Engineer: The target is an HPF/RaiA family ribosome-associated protein from an unclassified Acidovorax, possibly one domain of it: MEIHINMGNGMDNRESLERWADAEIRKNLSRFNEGVRRVEVHLSDVNHDRGGADDKRCVIEALVPQHAPVVATHNAPTVDEAFRGAEAKLQRALDSALGKLKDQRDRTSIRTQPELLQP

The starting binder is a nanobody, numbered sequentially rather than by an antibody scheme: QVQLVETGGGLVQPGGSLRLSCAASGFLEDFLWVGWARQVPGKGLEWVSYILRDGPPRYQDSVKGRFTISRDNAKSTVYLQMNSLKPEDTAVYYCATLTDYDGEARPKISWGQGTQVTVSS

Modelled complex:
């Protein structure tokens, strides 16, 4: 599993946040190592010039072979909350995606699972 | 219920170029990703290129450097510029988008009807 962490505008302490996010992905997504080729995390501050609640955004992209791209997003007041929210959504989406790939190996019809791709 | 309409397919000689367009019925900013897949004759669907809402475009290795995906949010339109076309690029090209996941983490993917691209002498 390749892991890439990208920090957007308005983000402080980028190096420590990058190390933290990388460690969290390796820890919490390790059960998907065989099914996920690449994970990309994008962290940004989306309301910095206007103020307001939920101004941190996390987007996590996971590349799963033979499946549509798996993407989760979450906005929250803090980077930690935004990341954990996106990670939780991603884990549920990955469980669904990898479960459907397992069903495909068990001869499930492709008509019932349009998100599956065949090389 | 997002509607996607592809245009721009056709017949072109090897080395030629085509530009595909995908008009969406919603705001592109509301999609998690939008992009292109293709159905190659005798094979299944494969992803060609896509754009995340908050990320760079992605490309299949076989099209990197030849194809460029772009979007115009004001027109709710996604483009695929295809240069240096090869016979193996012959396929039906579909626009697709992920708008959200349902409560069971099932992706809500919308597909267009497709546009034929044929690369032949």
């Amino acid at each position: 599993m390749e892991i890439h962490i990208n920090m957007g505008n308005g983000m402080d302490n980028r190096e420590s946040l990058e190390r933290w996010a990388d460690a969290e992905i390796r820890k919490n997504l390790s059960r998907f190592n065989e099914g996920v080729r690449r994970v990309e995390v994008h962290l940004s501050d989306v309301n910095h010039d206007r103020g307001g609640a939920d101004d941190k955004r996390c987007v996590i992209e996971a590349l799963v072979p033979q499946h549509a791209p798996v993407v989760a997003t979450h906005n929250a007041p803090t980077v930690d909350e935004a990341f954990r929210g996106a990670e939780a959504k991603l884990q549920r989406a990955l469980d669904s995606a990898l479960g459907k790939l397992k069903d495909q190996r068990d001869r499930t019809s492709i008509r019932t699972q349009p998100e599956l791709l065949q090389p | 219920q997002v509607q996607l309409v592809e245009t721009g397919g056709g017949l072109v000689q090897p080395g030629g170029s085509l530009r595909l367009s995908c008009a969406a019925s919603g705001f592109l900013e509301d999609f998690l990703w939008v992009g292109w897949a293709r159905q190659v004759p005798g094979k299944g669907l494969e992803w060609v290129s896509y754009i995340l809402r908050d990320g760079p475009p992605r490309y299949q290795d076989s099209v990197k450097g030849r194809f460029t995906i772009s979007r115009d949010n004001a027109k709710s339109t996604v483009y695929l510029q295809m240069n240096s076309l090869k016979p193996e690029d012959t396929a039906v090209y579909y626009c697709a988008t992920l708008t959200d996941y349902d409560g069971e983490a099932r992706p809500k993917i919308s597909w267009g009807q497709g546009t034929q691209v044929t690369v032949s002498s």

Where does it sit?

Analyst: Across target strands carrying R57, E61 and V71, and a loop with A68 and P69. The binder's W33 and W47 cover that loop, CDR2 meets the charged strand residues, and CDR3 reaches a helix around R92 and A93. All structures and outcomes here are computed, with no experimental check.

Engineer: What do the binder swaps R53F and D54I do?

Analyst: In CDR2, R53 lies near the like-charged target R57, while D54 forms a salt bridge with it. The variant ranks about the same, so the starting design stays as the baseline. F53 rests against R57, and I54 against the target's H42 and V59. Added packing may offset the lost bridge.

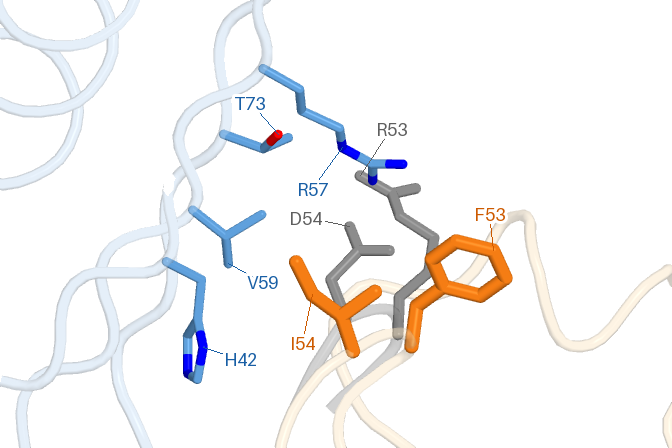
R53F and D54I near target H42, R57, V59 and T73, with old side chains gray, new ones orange and target residues blue. These views use one predicted model apiece and draw its polar contacts as dashes; a bond that most other predictions lack is treated as absent in the text.

Engineer: And L98M with Y101D, in CDR3?

Analyst: L98 only grazes the target's P69 and V71; Y101 hydrogen-bonds to the V71 backbone and leans on A93. Computed binding goes up, and this becomes the baseline. The pose shifts, M98 settles against target V70 and V71, and D101 has no steady partner. Flexible methionine may reach the valines more easily, though this variant cannot separate the swaps.

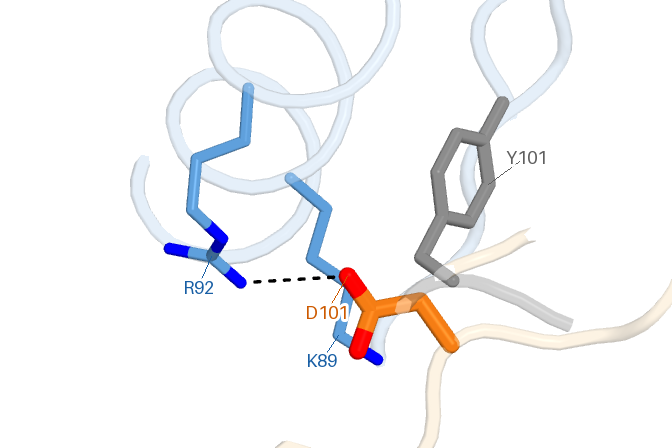
Y101D near target K89 and R92, with the old binder laid onto the new pose.

Engineer: What about L32I?

Analyst: L32, in CDR1, touches the target's V71 and T73. The variant is inferior by the score. I32 keeps only V71, and binder R53 is again near target R57. Branching closer to the backbone probably costs the reach to T73.

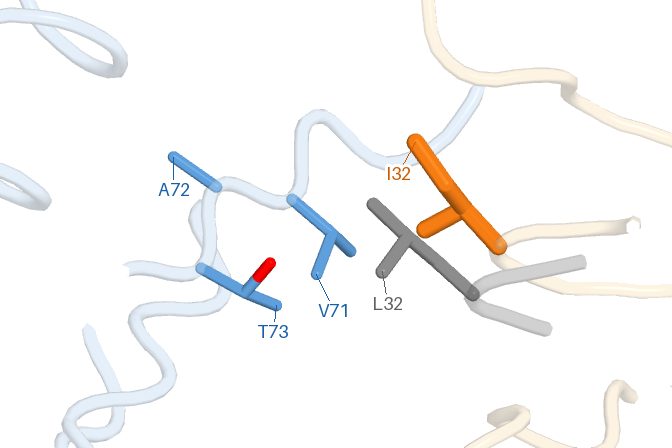
L32I beside target V71, A72 and T73.

Engineer: Suppose W33I comes with Y50K?

Analyst: W33, in CDR1, covers target A68, P69 and V71 and hydrogen-bonds to the P69 backbone. Y50, in CDR2, hydrogen-bonds to target E61 and touches L63 and P69. Predicted binding is far weaker, with no reliable placement of the binder. Isoleucine cannot replace tryptophan's side-chain hydrogen bond, and losing both rings likely uncovers P69.

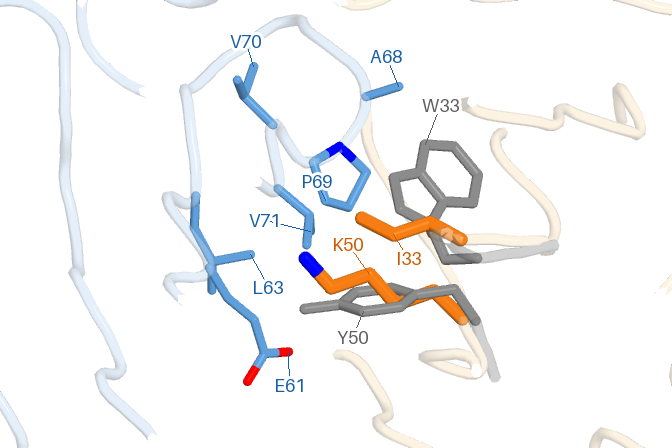
W33I and Y50K laid onto the baseline pose, near target E61, L63, A68, P69 and V71.

Engineer: How do D101E and P107G fare?

Analyst: Both are in CDR3, where D101 lacks a stable contact and P107 rests on the target helix at A93. The variant ranks far worse, and its pose is uncertain. Glycine may loosen a loop that proline holds in shape, but the longer acid could also contribute.

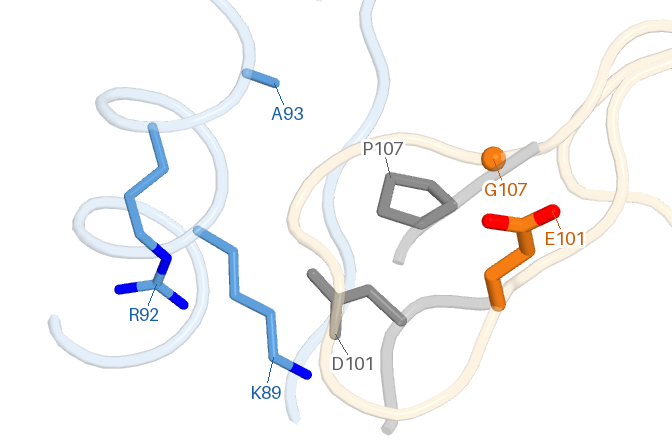
D101E and P107G near target K89, R92 and A93.

Engineer: G103A with I109T?

Analyst: In CDR3, G103 brushes target K89 and I109 lies against target A68. The predicted effect is negative, and no dependable pose emerges. Threonine offers less nonpolar surface, and alanine restricts the backbone; either might matter.

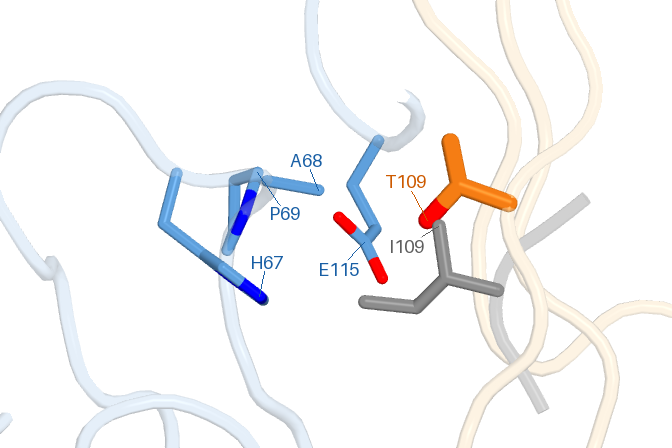
I109T near target H67, A68, P69 and E115.

Engineer: What happens with L52M and D101S?

Analyst: L52, in CDR2, sits against target E61 and V71, while D101 has no regular partner. Computed binding goes down, with the new contacts unresolved. Leucine's shape may suit that spot, or the charge at 101 may help.

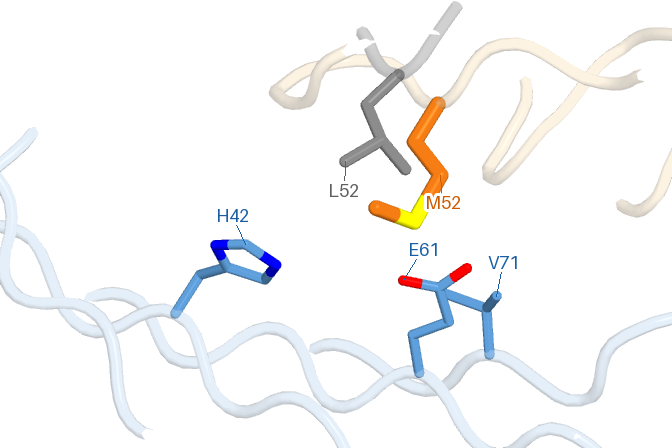
L52M beside target H42, E61 and V71.

Engineer: And R58P alone?

Analyst: R58, in CDR2, makes salt bridges to target E40 and E61 and a hydrogen bond to H42. The variant is far inferior by the score and cannot be placed with confidence. Proline supplies neither the charge nor the hydrogen-bond donors, and may also distort the backbone.

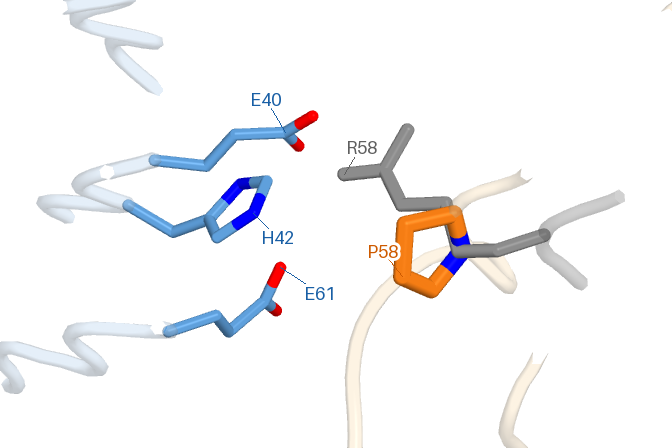
R58P near target E40, H42 and E61.

Engineer: What does I109L do?

Analyst: I109 contacts A68 in the target loop. Predicted binding is weaker, and the geometry is unclear. Leucine is similarly hydrophobic, so shape seems to matter here.

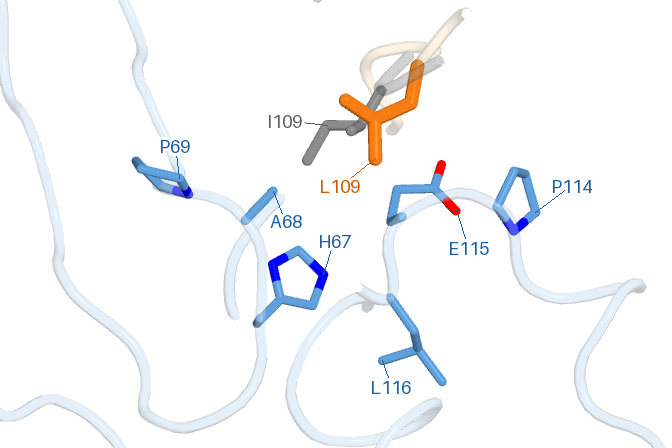
I109L near target H67, A68, P69 and E115.

Engineer: How about L32F with G103S?

Analyst: L32 meets the target strand at V71 and T73, and G103 makes only glancing contact with target K89. The predicted effect is strongly negative, leaving the binder's position in doubt. A phenyl ring may be too bulky for the space leucine fills. Alternatively, CDR3 may need glycine's flexibility, since both variants that replace G103 lose ground, but neither isolates it.

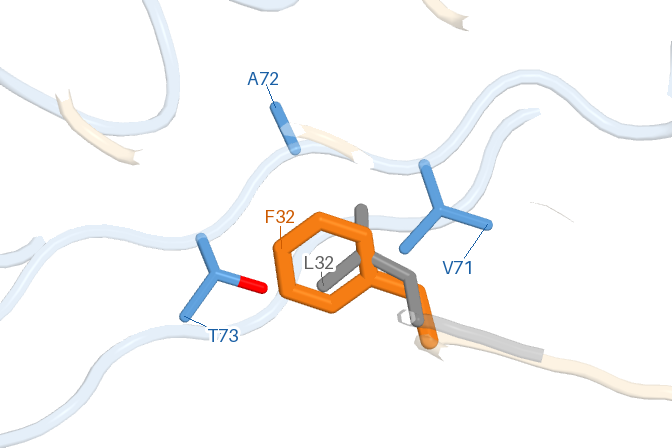
L32F beside target V71, A72 and T73.

Engineer: And M98L together with I109L?

Analyst: M98 lies on target V70 and V71, and I109 on A68. This ranks far worse than the baseline, without a trustworthy pose. The drop exceeds that of I109L alone, suggesting that methionine at 98 contributes in its own right.

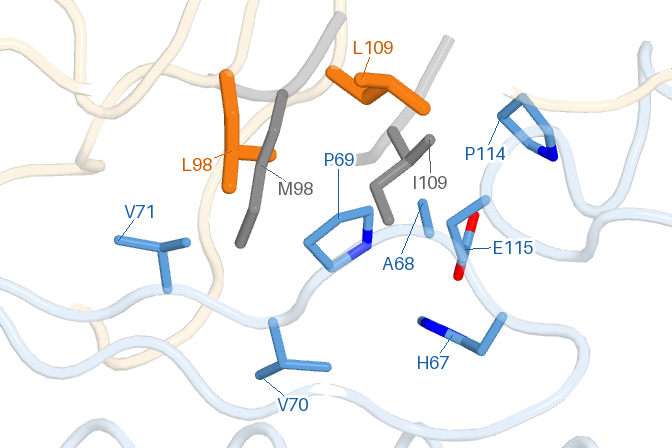
M98L and I109L near target A68, P69, V70 and V71.

Engineer: What if M98L is paired with P107R?

Analyst: M98 covers the same two target valines, and P107 touches target A93. Computed binding goes down sharply, and the new contacts cannot be read reliably. Leucine may again fit the valines less well. Arginine also removes proline's rigidity and could bring a positive charge close to the target's K89 and R92.

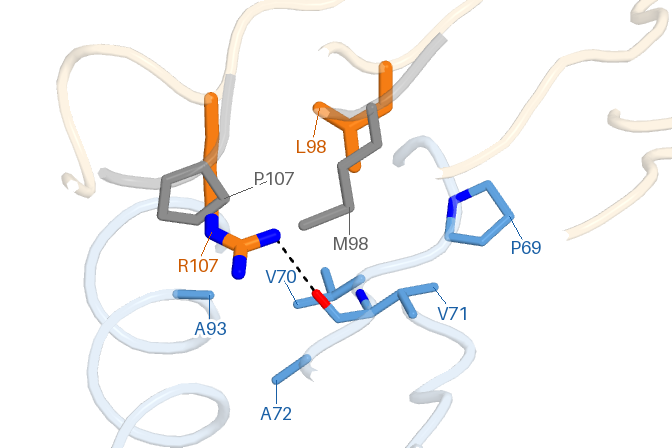
M98L and P107R near target P69, V70, V71 and A93.

Engineer: What comes of W33I with L52N?

Analyst: W33 spans target A68, P69 and V71, with its hydrogen bond to the P69 backbone, while L52 adjoins E61 and V71. Predicted binding is much weaker, with no settled pose. A smaller residue at 33 and a polar one at 52 probably strip nonpolar cover from V71, though their shares cannot be separated.

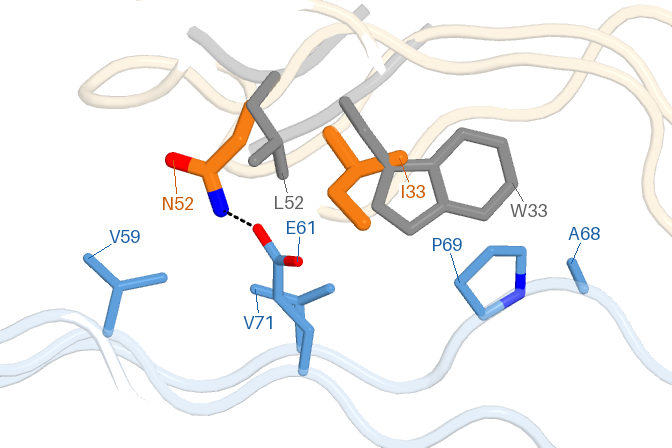
W33I and L52N near target V59, E61, A68, P69 and V71.

Engineer: And P57I with E104L?

Analyst: Neither the binder's P57, in CDR2, nor its E104, in CDR3, touches the target consistently. The variant is far superior by the score and becomes the baseline. I57 and L104 find no steady partners either, although the binder's framework W111 now meets target Q118. The contacts do not explain a gain this large. Altered loop shape or the removal of a negative charge might contribute, and either swap could be responsible.

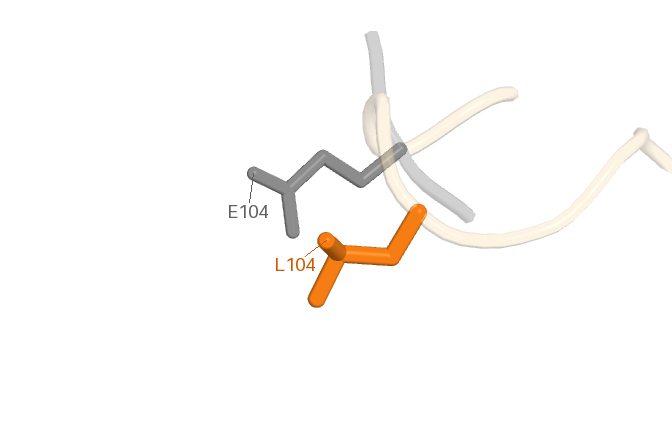
E104L, with no target residue close enough to be drawn.

Engineer: What does R53F do by itself on this baseline?

Analyst: R53 only just reaches target T73. The variant ranks better, and the swap is carried forward. F53 lies against target R57, V59 and T73, and binder W111 adds a contact with target P119. The ring likely covers this strand surface without setting a positive charge beside R57. The earlier variant with F53 also gave up the D54 salt bridge, which may be why it gains nothing, though its baseline differs too.

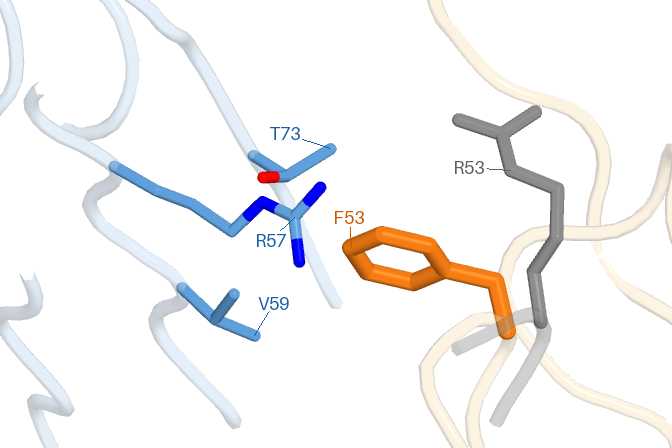
R53F beside target R57, V59 and T73.

Engineer: And F53D with R58G?

Analyst: F53 sits on target R57, V59 and T73, while R58 hydrogen-bonds to target H42 and forms a salt bridge with E61. The predicted effect is strongly negative, and no convincing pose remains. Aspartate could in principle pair with target R57, but it lacks the ring's broad surface, and glycine has no side chain to reach E61. Either loss could account for the drop.

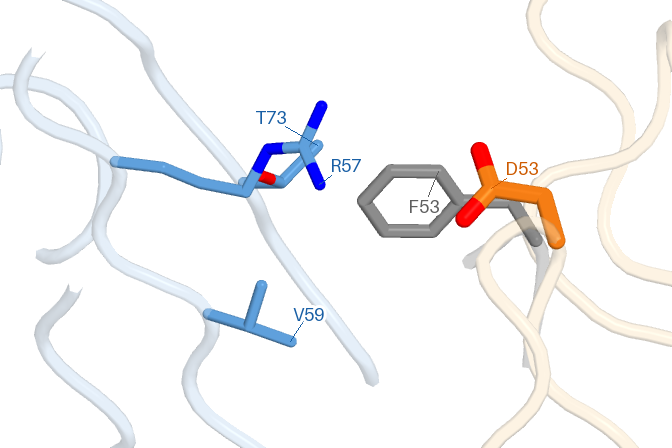
F53D laid onto the baseline pose, near target R57, V59 and T73.

Engineer: Which design comes out best overall?

Analyst: The one carrying R53F, P57I, L98M, Y101D and E104L: QVQLVETGGGLVQPGGSLRLSCAASGFLEDFLWVGWARQVPGKGLEWVSYILFDGPIRYQDSVKGRFTISRDNAKSTVYLQMNSLKPEDTAVYYCATMTDDDGLARPKISWGQGTQVTVSS

It ranks far better than the start, and its predicted interface is moderately confident. In this complex, binder D101 forms a salt bridge with target R92, and binder D100 with target K89.

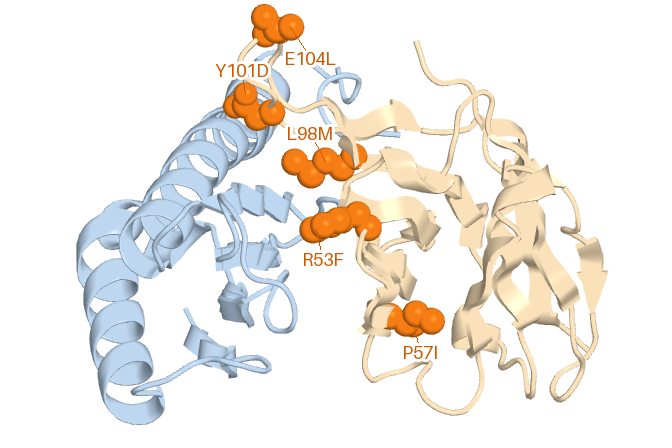
The whole final complex, with the target pale blue, the binder pale orange and the side chains that differ from the start as orange spheres.

Engineer: So what does this target want from a binder?

Analyst: The predictions favor close nonpolar cover from target A68 to T73, supplied by aromatic W33, W47 and Y50 together with L32, L52, M98 and I109. They also favor phenylalanine at binder position 53, over target R57, V59 and T73. Around that patch they favor matched charges: binder R58 with target E61, D54 with target R57, and D100 and D101 with target K89 and R92. Binder I57 and L104 are favored as a pair, for reasons the contacts leave open.

They disfavor replacing R58, and even small changes of shape such as L32I and I109L. Variants that shrink W33 or replace G103 or P107 also rank worse, though always alongside another swap, so those warnings are less certain.